Student: The target is a bacterial DUF1971 domain-containing protein: MSAPTPYRSTPVFDQDTLPAALRARHTTKAGVWGVIRVLEGELRLTILEPPSEVVITPGNPAVILPQQPHLVTPLGPMRMQVDFYDEAPN

The starting antibody Fv, numbered sequentially along each chain, is: VH: QITLKESGPTLVKPTQTLTLTCTFSGFSLSAIEVLVSWIRQPPGKALEWLASIFGNDFKLYNPSLKSRLTVTKDTSKNQVVLTMTNMDPVDTATYYCARLDNTGFDYWGQGTLVTVSS VL: DIQMTQSPSSLSTSVGDRVTITCRASQDIDDFLAWYQQKPGKAPKLLIYDADDLQSGVASRFSGSGSGTDFTFTISSLQPEDVATYFCQQALYTPITFGQGTKLEIK

The predicted pose of the binder on its target:
């Protein structure tokens, strides 16, 4: 039994290339989980419903539930990537 | 109900500085999830994104125009202000402000035509 | 900058016909793509976001598909009120860029 694998991943973004769309309110599609991985630096994840925040660091990825409104904010220089799953990643 | 409206001069001479104000209602730029952008459309041509400002005051500028653009906000007045220096006749366009949601701009102002002419 | 190339540049067809417009990005933009309708003298109206998600309040005859570099916008049965210019927009890379548009008319 192998762990789920992502069906798609974003490019690696840094604090300059992170798309405007990800810096403001957005969601994944229905049935799609996201896993945010920080490769270098720090990224703040803000979940909007219910409100919460977490700082993502290397080795400590965060999971986005399907259709969960959220945004990300670089906390200085950083590199990150999002992996998309069509099933729960754990 | 969400609305946006652009205001400012409709005629500007070459080399002058353009200042446009976007006044909006139905949402607040104190909310960190919100982004307002300036986008222009020369007559008969494609839209061109100029700048975005976020609820946390972060700003993005079109690299080709960055040296000429400044975007600011006044959250208490529900306003975003665009300043564009050294105007030229090629900058003649309809200027819009719009709100981004996911990958698309879901609400737009009616636009204001700015003509740059001697 | 990402070039967004639309095809065709104009289209004339009949009420009830299926309309297909394509948009090609110069680089892979995943599904970071939106479609707009714009009538003369009016601001653009968002129809489709995330390549295939219908914006709230938009008629179900409008749809989108595609990912990567090749995207398709479809009107399943053309209505008289659909006469407009349609264009795509990518949001993965800065600057955000728009297609030149496709002018749709009724014969």
């Amino acid at each position: 039994m192998s762990a789920p694998t992502p069906y798609r991943s974003t490019p690696v973004f840094d604090q300059d290339t992170l798309p405007a769309a990800l810096r403001a309110r957005h969601t994944t599609k229905a049935g799609v989980w996201g896993v945010i991985r920080v490769l270098e630096g720090e990224l703040r994840l803000t979940i909007l419903e219910p409100p919460s925040e977490v700082v993502i660091t290397p080795g400590n990825p965060a999971v986005i539930l399907p259709q969960q409104p959220h945004l990300v904010t670089p906390l200085g220089p950083m590199r990150m990537q999002v992996d998309f799953y069509d099933e729960a990643p754990n | 109900q969400i609305t946006l409206k652009e205001s400012g001069p409709t005629l500007v001479k070459p080399t002058q500085t353009l200042t446009l104000t976007c006044t909006f209602s139905g949402f607040s730029l104190s909310a960190i999830e919100v982004l307002v952008s300036w986008i222009r459309q020369p007559p008969g041509k494609a839209l061109e994104w100029l700048a975005s400002i976020f609820g946390n005051d972060f700003k993005l500028y079109n690299p080709s125009l960055k040296s000429r653009l400044t975007v600011t906000k006044d959250t208490s007045k529900n306003q975003v202000v665009l300043t564009m220096t050294n105007m030229d006749p090629v900058d003649t366009a309809t200027y819009y402000c719009a709100r981004l949601d996911n990958t698309g701009f879901d609400y737009w102002g009616q636009g204001t035509l700015v003509t740059v002419s001697s | 900058d990402i070039q967004m190339t639309q095809s065709p540049s104009s289209l004339s067809t009949s009420v009830g016909d299926r309309v297909t417009i394509t948009c090609r990005a110069s680089q892979d933009i995943d599904d970071f793509l939106a479609w707009y309708q714009q009538k003369p003298g009016k601001a653009p109206k968002l129809l489709i976001y995330d390549a295939d998600d219908l914006q709230s309040g938009v008629a179900s005859r409008f749809s989108g598909s595609g990912s990567g570099t090749d995207f398709t916008f479809t009107i399943s049965s053309l209505q008289p009120e659909d006469v407009a210019t349609y264009f795509c927009q990518q949001a993965l890379y800065t600057p955000i860029t728009f297609g030149q548009g496709t002018k749709l008319e009724i014969k």

Tutor: Every structure here is a computed model of the complex, so the binding outcomes are predictions rather than measurements.

Student: Is the antibody a worse binder after VH Leu100Gln and VL Leu92Ile?

Tutor: Yes, it is predicted to bind far worse. In CDR-H3, VH Leu100 rests against the target's helical Ala20 and Ala21, whereas glutamine only grazes Ala21. In CDR-L3, VL Ile92 trades target Phe13 for Pro19 and Leu22. VH Asn102 also loses its hold on target His26 and Thr27. A polar amide may suit the alanines poorly, but either substitution could be responsible. The starting design remains the parent sequence.

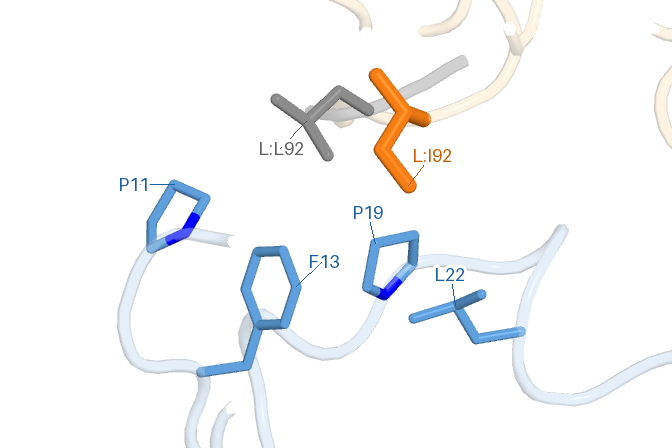
VL Leu92Ile, with the old side chain gray, the new one orange, and target Pro11, Phe13, Pro19 and Leu22 blue. In every panel, a dashed line is a polar contact in that particular model; the text counts only contacts that most of the models share.

Student: Is the mutant with VH Asn102Gly and VH Phe105Tyr stronger or weaker than the parent sequence?

Tutor: Weaker, by prediction. VH Asn102 in CDR-H3 makes a backbone-to-backbone hydrogen bond with target Arg25, lies against His26 and hydrogen bonds to the Thr27 backbone. Glycine merely brushes this region. VH position 105 has no steady target contact with either ring, so the missing asparagine is the likelier cause, though the pair cannot prove it.

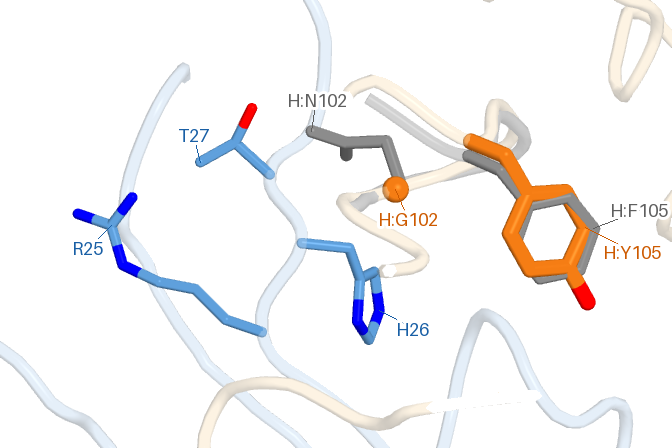
VH Asn102Gly and Phe105Tyr, with target Arg25, His26 and Thr27.

Student: How does VH Glu33Arg affect affinity?

Tutor: Predicted affinity drops sharply. VH Glu33 in CDR-H1 contacts target Arg25 and Leu48, and its backbone hydrogen bonds to that of Arg25. Arginine still touches Arg25 but loses the rest. Placing one positive charge beside another is probably unfavorable.

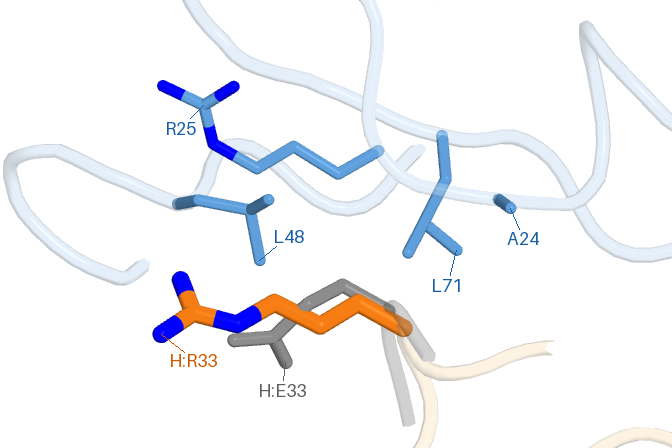
VH Glu33Arg beside target Ala24, Arg25, Leu48 and Leu71.

Student: Is the VL Leu92Tyr mutant going to bind worse?

Tutor: No, about equally in the model. Tyrosine keeps the contact with target Phe13 and reaches Pro11. Elsewhere, VL Phe32 gains target Ala21 while VH Leu100 loses Ala20. There seems to be room for a ring but no net benefit, so leucine stays.

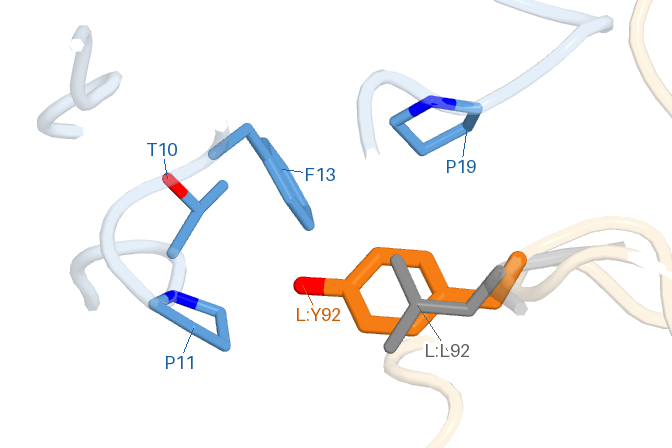
VL Leu92Tyr with target Thr10, Pro11, Phe13 and Pro19.

Student: Does VL Thr94Tyr make this a weaker binder?

Tutor: No, the prediction is a stronger one. Threonine at this CDR-L3 position has no steady target contact. Tyrosine lies along target Thr17, Leu18, Pro19 and Ala20, where a loop enters the helix, and hydrogen bonds to the backbones of Leu18 and Ala20. The gain plausibly comes from a side chain long enough to reach that backbone and able to bond with it. This mutant becomes the parent sequence.

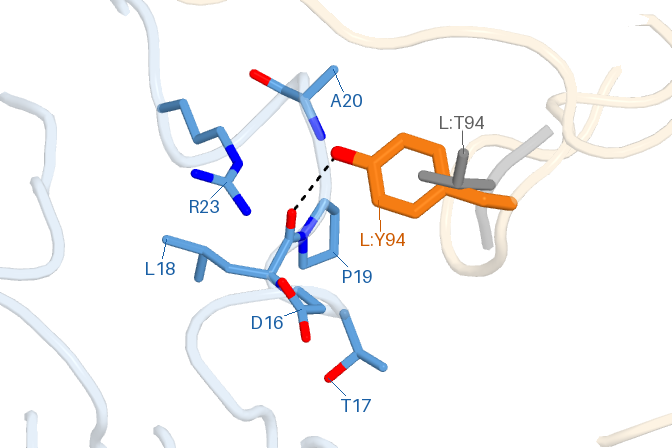
VL Thr94Tyr with the target stretch from Asp16 to Ala20, and Arg23.

Student: Is binding worse after VH Leu35Trp together with VL Asp52Trp?

Tutor: Yes, it is predicted to be far worse. VH Leu35 in CDR-H1 sits against target Ala20 and Ala24, and VL Asp52 in CDR-L2 forms a salt bridge with target Lys29. The mutant cannot be placed reliably on the target, so its contacts are unknown. Crowding at the helix and loss of the charge pair are both reasonable guesses.

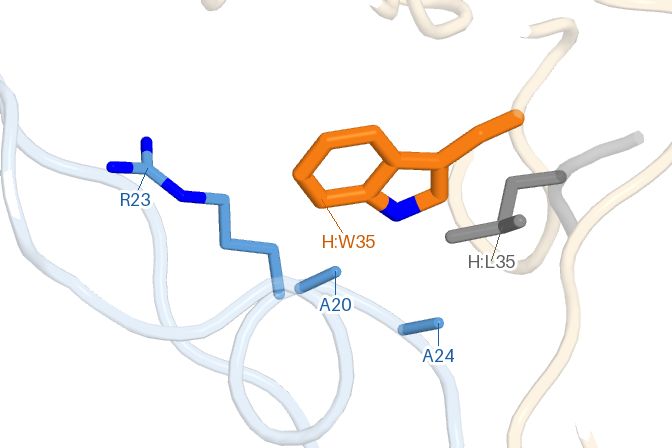
VH Leu35Trp with target Ala20, Arg23 and Ala24.

Student: Which better describes VH Asn102Glu, a stronger binder or a weaker one?

Tutor: A much weaker one, as modelled. Glutamate keeps target His26 and gains a salt bridge with Arg25, but gives up the hydrogen bond to the Thr27 backbone. VH Leu35 also parts from target Ala20 and Ala24, and VH Phe54 from Ala24. The new charge pair apparently cannot make up for a poorer fit.

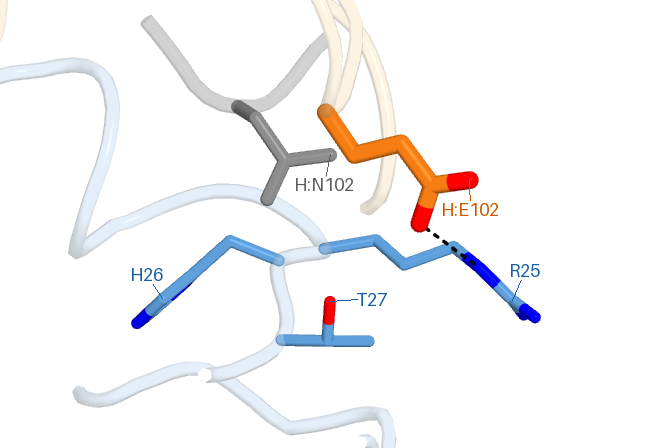
VH Asn102Glu beside target Arg25, His26 and Thr27.

Student: What is the effect of VL Asp30Leu on affinity?

Tutor: Computed affinity increases. VL Asp30 in CDR-L1 forms a salt bridge with Arg8, on a target strand. Leucine sacrifices that bridge but still leans on Arg8 and extends to Thr10. Nonpolar contact may be worth more here than a charge pair that competes with water. VL Leu30 joins Tyr94 in the parent sequence.

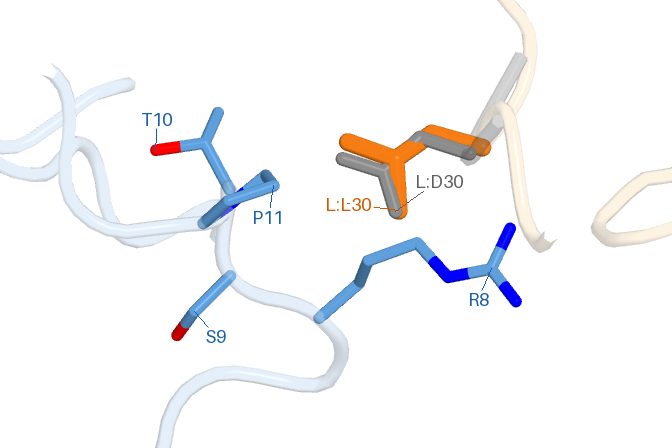
VL Asp30Leu with target Arg8, Ser9, Thr10 and Pro11.

Student: Will the VH Asn102Asp mutant bind the target worse?

Tutor: Yes, it is expected to bind worse. Aspartate preserves the backbone bond with target Arg25 and the His26 contact, and adds a salt bridge to Arg25. However, the Thr27 bond disappears, VH Asp101 loses its own bridge to Arg25, and VH Leu35 and Leu100 lose some helix contact. Asparagine's amide can donate a hydrogen bond while the similarly sized carboxylate cannot, which may be the important difference.

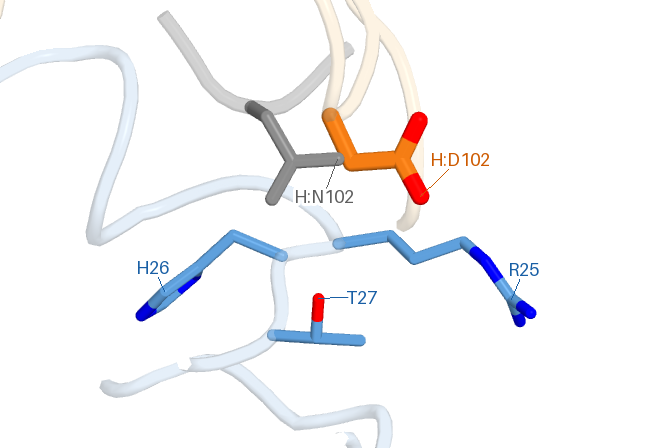
VH Asn102Asp with target Arg25, His26 and Thr27.

Student: Do VH Phe54Asp and VH Asn102Tyr weaken the binder?

Tutor: Yes, predicted binding is weaker. VH Phe54 in CDR-H2 covers target Ala20, Arg23 and Ala24, whereas aspartate makes no lasting contact. VH Tyr102 touches target Ala21 and His26 but lacks the hydrogen bonds to Arg25 and Thr27, and the VH Asp101 salt bridge goes too. Both sites lose interactions, so neither can be singled out.

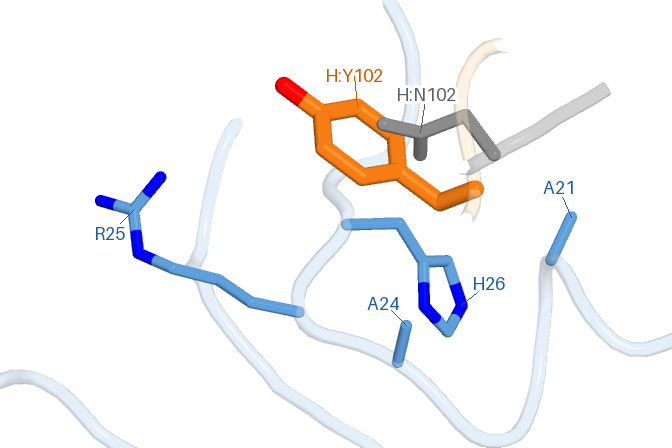
VH Asn102Tyr, with the old binder laid onto the new pose, near target Ala21, Ala24, Arg25 and His26.

Student: Is the antibody a worse binder than the parent sequence after VL Tyr94Glu?

Tutor: No, it is predicted to bind about the same. Glutamate lets go of target Thr17 and Leu18 but retains the Pro19 contact and the hydrogen bond to the Ala20 backbone. Those shared interactions may therefore matter more than the ring itself. The parent sequence keeps tyrosine.

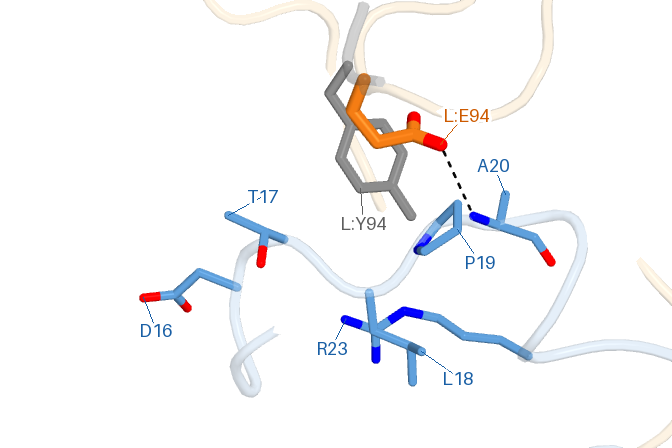
VL Tyr94Glu alongside target Thr17, Leu18, Pro19 and Ala20.

Student: Would you call the VH Leu35Thr mutant stronger or weaker?

Tutor: Neither; its modelled binding is equivalent. The smaller threonine holds target Ala24 but not Ala20. VH Leu100 shifts from target Ala21 to Ala24, and VL Phe32 picks up Ala21. VH Ile32 loses target Leu71, and VH Glu33 its backbone bond with Arg25. The rearrangement around the helix may offset these losses. Leucine is retained.

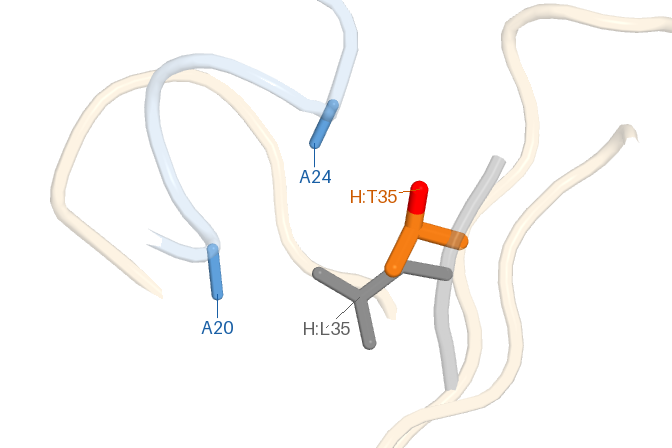
VH Leu35Thr with target Ala20 and Ala24.

Student: What happens to affinity with VH Leu100Trp and VL Leu30Ser?

Tutor: It falls steeply in the prediction. VH Trp100 keeps target Ala21 but loses Ala20, while VH Leu35 leaves the helix and VH Asp101 loses its bridge to target Arg25. VL Ser30 only skims target Arg8 and Phe84, without leucine's Thr10 contact, although VL Asp28 now pairs with Arg8. Too much bulk at one site and too little at the other could both contribute.

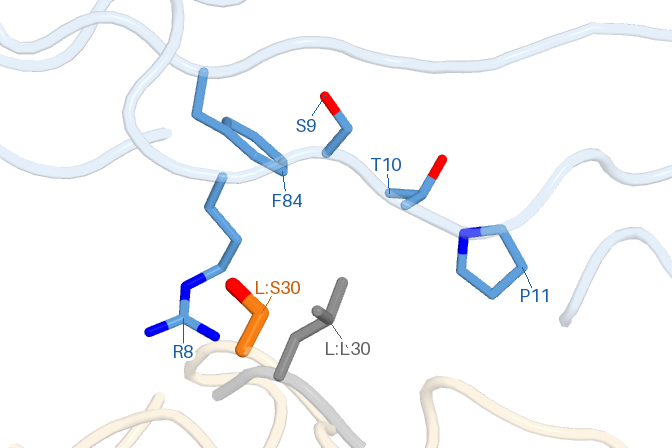
VL Leu30Ser with target Arg8, Thr10 and Phe84.

Student: Is a mutant with VH Phe58Ser and VL Tyr94Trp going to bind worse?

Tutor: Yes, worse according to the model. VH Phe58 in CDR-H2 lies against target Arg23, which serine hardly reaches. VL Trp94 has only a glancing contact with target Ala20, without tyrosine's hydrogen bonds or its fit along the loop. Either loss could explain the result.

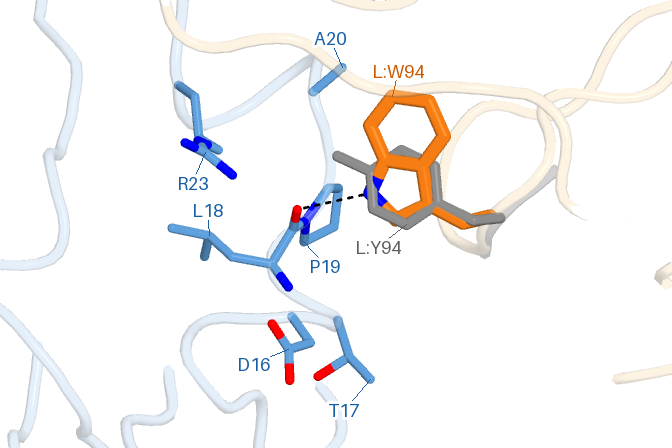
VL Tyr94Trp near target Asp16 through Ala20, and Arg23.

Student: Do VH Leu29Ile and VH Phe54Leu make a weaker binder?

Tutor: No, it is predicted to be stronger. VH position 29 in CDR-H1 makes no steady target contact before or after. VH Leu54 keeps target Arg23 but drops Ala20 and Ala24. Meanwhile, VL Tyr94 gains a hydrogen bond to target Arg23, and VL Asp31 loses a salt bridge with target Lys29. These contacts do not clearly explain the gain, and neither substitution can take sole credit. Both enter the parent sequence.

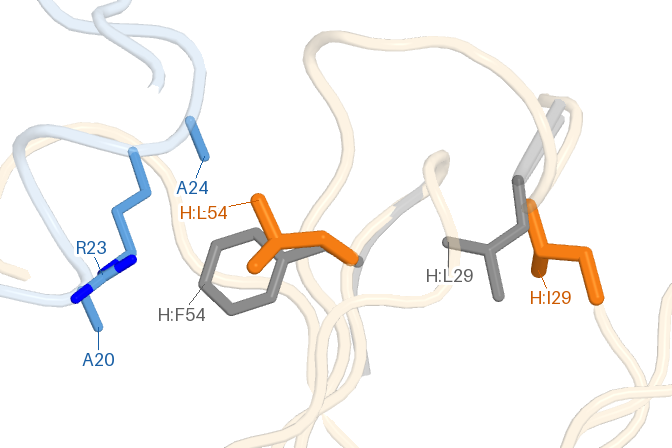
VH Phe54Leu and Leu29Ile, with target Ala20, Arg23 and Ala24.

Student: Is binding any worse after VH Glu33Asp?

Tutor: No, computed binding is about the same. Aspartate keeps the contacts with target Arg25 and Leu48, including the backbone bond, and adds a salt bridge to Arg25. Against that, VH Ile32 loses target Leu71 and VL Asp31 loses target Arg8. Either acid seems to suit the site where arginine fares badly. Glutamate stays.

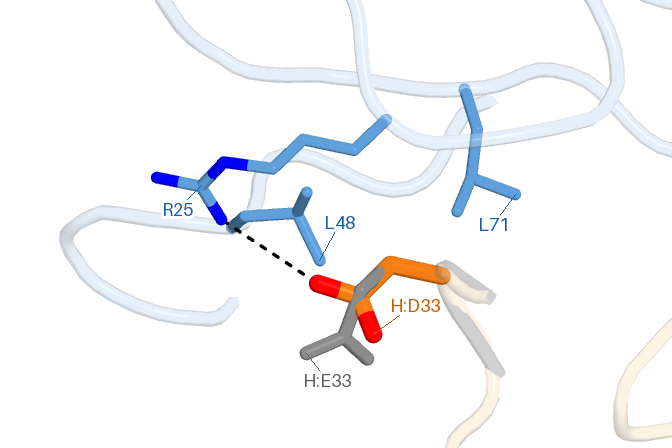
VH Glu33Asp beside target Arg25, Leu48 and Leu71.

Student: Which describes VL Leu30Ile with VL Asp53Tyr, stronger or weaker?

Tutor: Neither; the predictions are comparable. VL Ile30 meets target Arg8 and Thr10 as leucine does. In CDR-L2, VL Tyr53 replaces a salt bridge to target Lys29 with close contact, and hydrogen bonds to the target's Ala30 backbone. VL Asp31 switches from target Arg8 to Lys29 while VL Asp28 takes up Arg8, perhaps compensating. Neither substitution is kept.

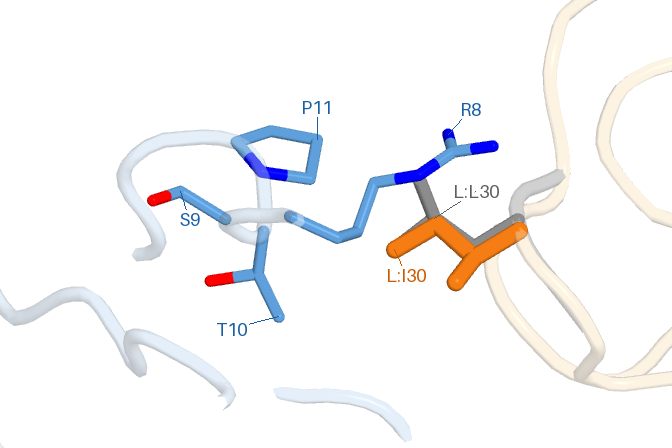
VL Leu30Ile with target Arg8, Ser9, Thr10 and Pro11.

Student: Which design is best overall?

Tutor: The one carrying VH Leu29Ile, VH Phe54Leu, VL Asp30Leu and VL Thr94Tyr. It is predicted to bind far better than the start, with a confidently modelled interface. Its sequence is: VH: QITLKESGPTLVKPTQTLTLTCTFSGFSISAIEVLVSWIRQPPGKALEWLASILGNDFKLYNPSLKSRLTVTKDTSKNQVVLTMTNMDPVDTATYYCARLDNTGFDYWGQGTLVTVSS VL: DIQMTQSPSSLSTSVGDRVTITCRASQDILDFLAWYQQKPGKAPKLLIYDADDLQSGVASRFSGSGSGTDFTFTISSLQPEDVATYFCQQALYYPITFGQGTKLEIK

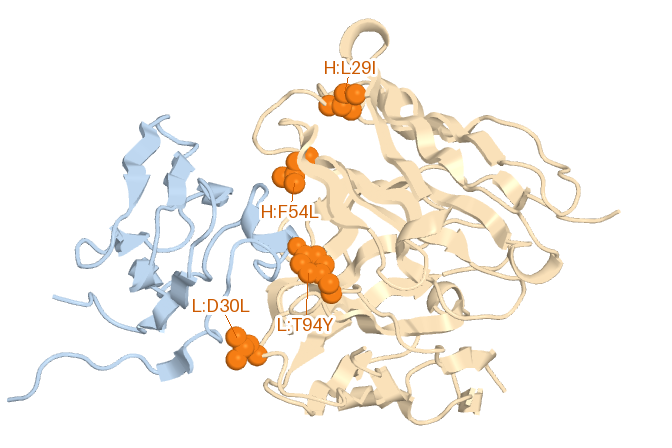
The whole final complex, with the target pale blue, the binder pale orange, and side chains that differ from the start as orange spheres.

Student: What does this target want from a binder?

Tutor: The predictions favor moderately sized, mostly nonpolar side chains against the target's Ala20 to Ala24 stretch: leucines at VH 35, 54, 60 and 100, with VH Phe58 beside target Arg23. Threonine is tolerated at VH 35, and VH Leu54 is seen only together with Ile29. Along the following target loop, they favor VH Asn102 bonding to the Thr27 backbone, and acids at VH 33 and 101 near Arg25.

VL 94 does best with a side chain that can hydrogen bond to the target's Ala20 backbone, such as tyrosine or glutamate. VL 30 favors a branched nonpolar residue against target Arg8 and Thr10, and VL 92 accepts leucine or tyrosine by target Phe13. The CDR-L2 aspartates engage target Lys29, though VL Asp53 appears replaceable.

The predictions argue against arginine at VH 33 and against replacing VH Asn102, even to gain a salt bridge. With less certainty, because the evidence comes from paired substitutions, they also disfavor tryptophan at VH 35, VH 100, VL 52 or VL 94, and polar replacements at VH 54, 58 or 100.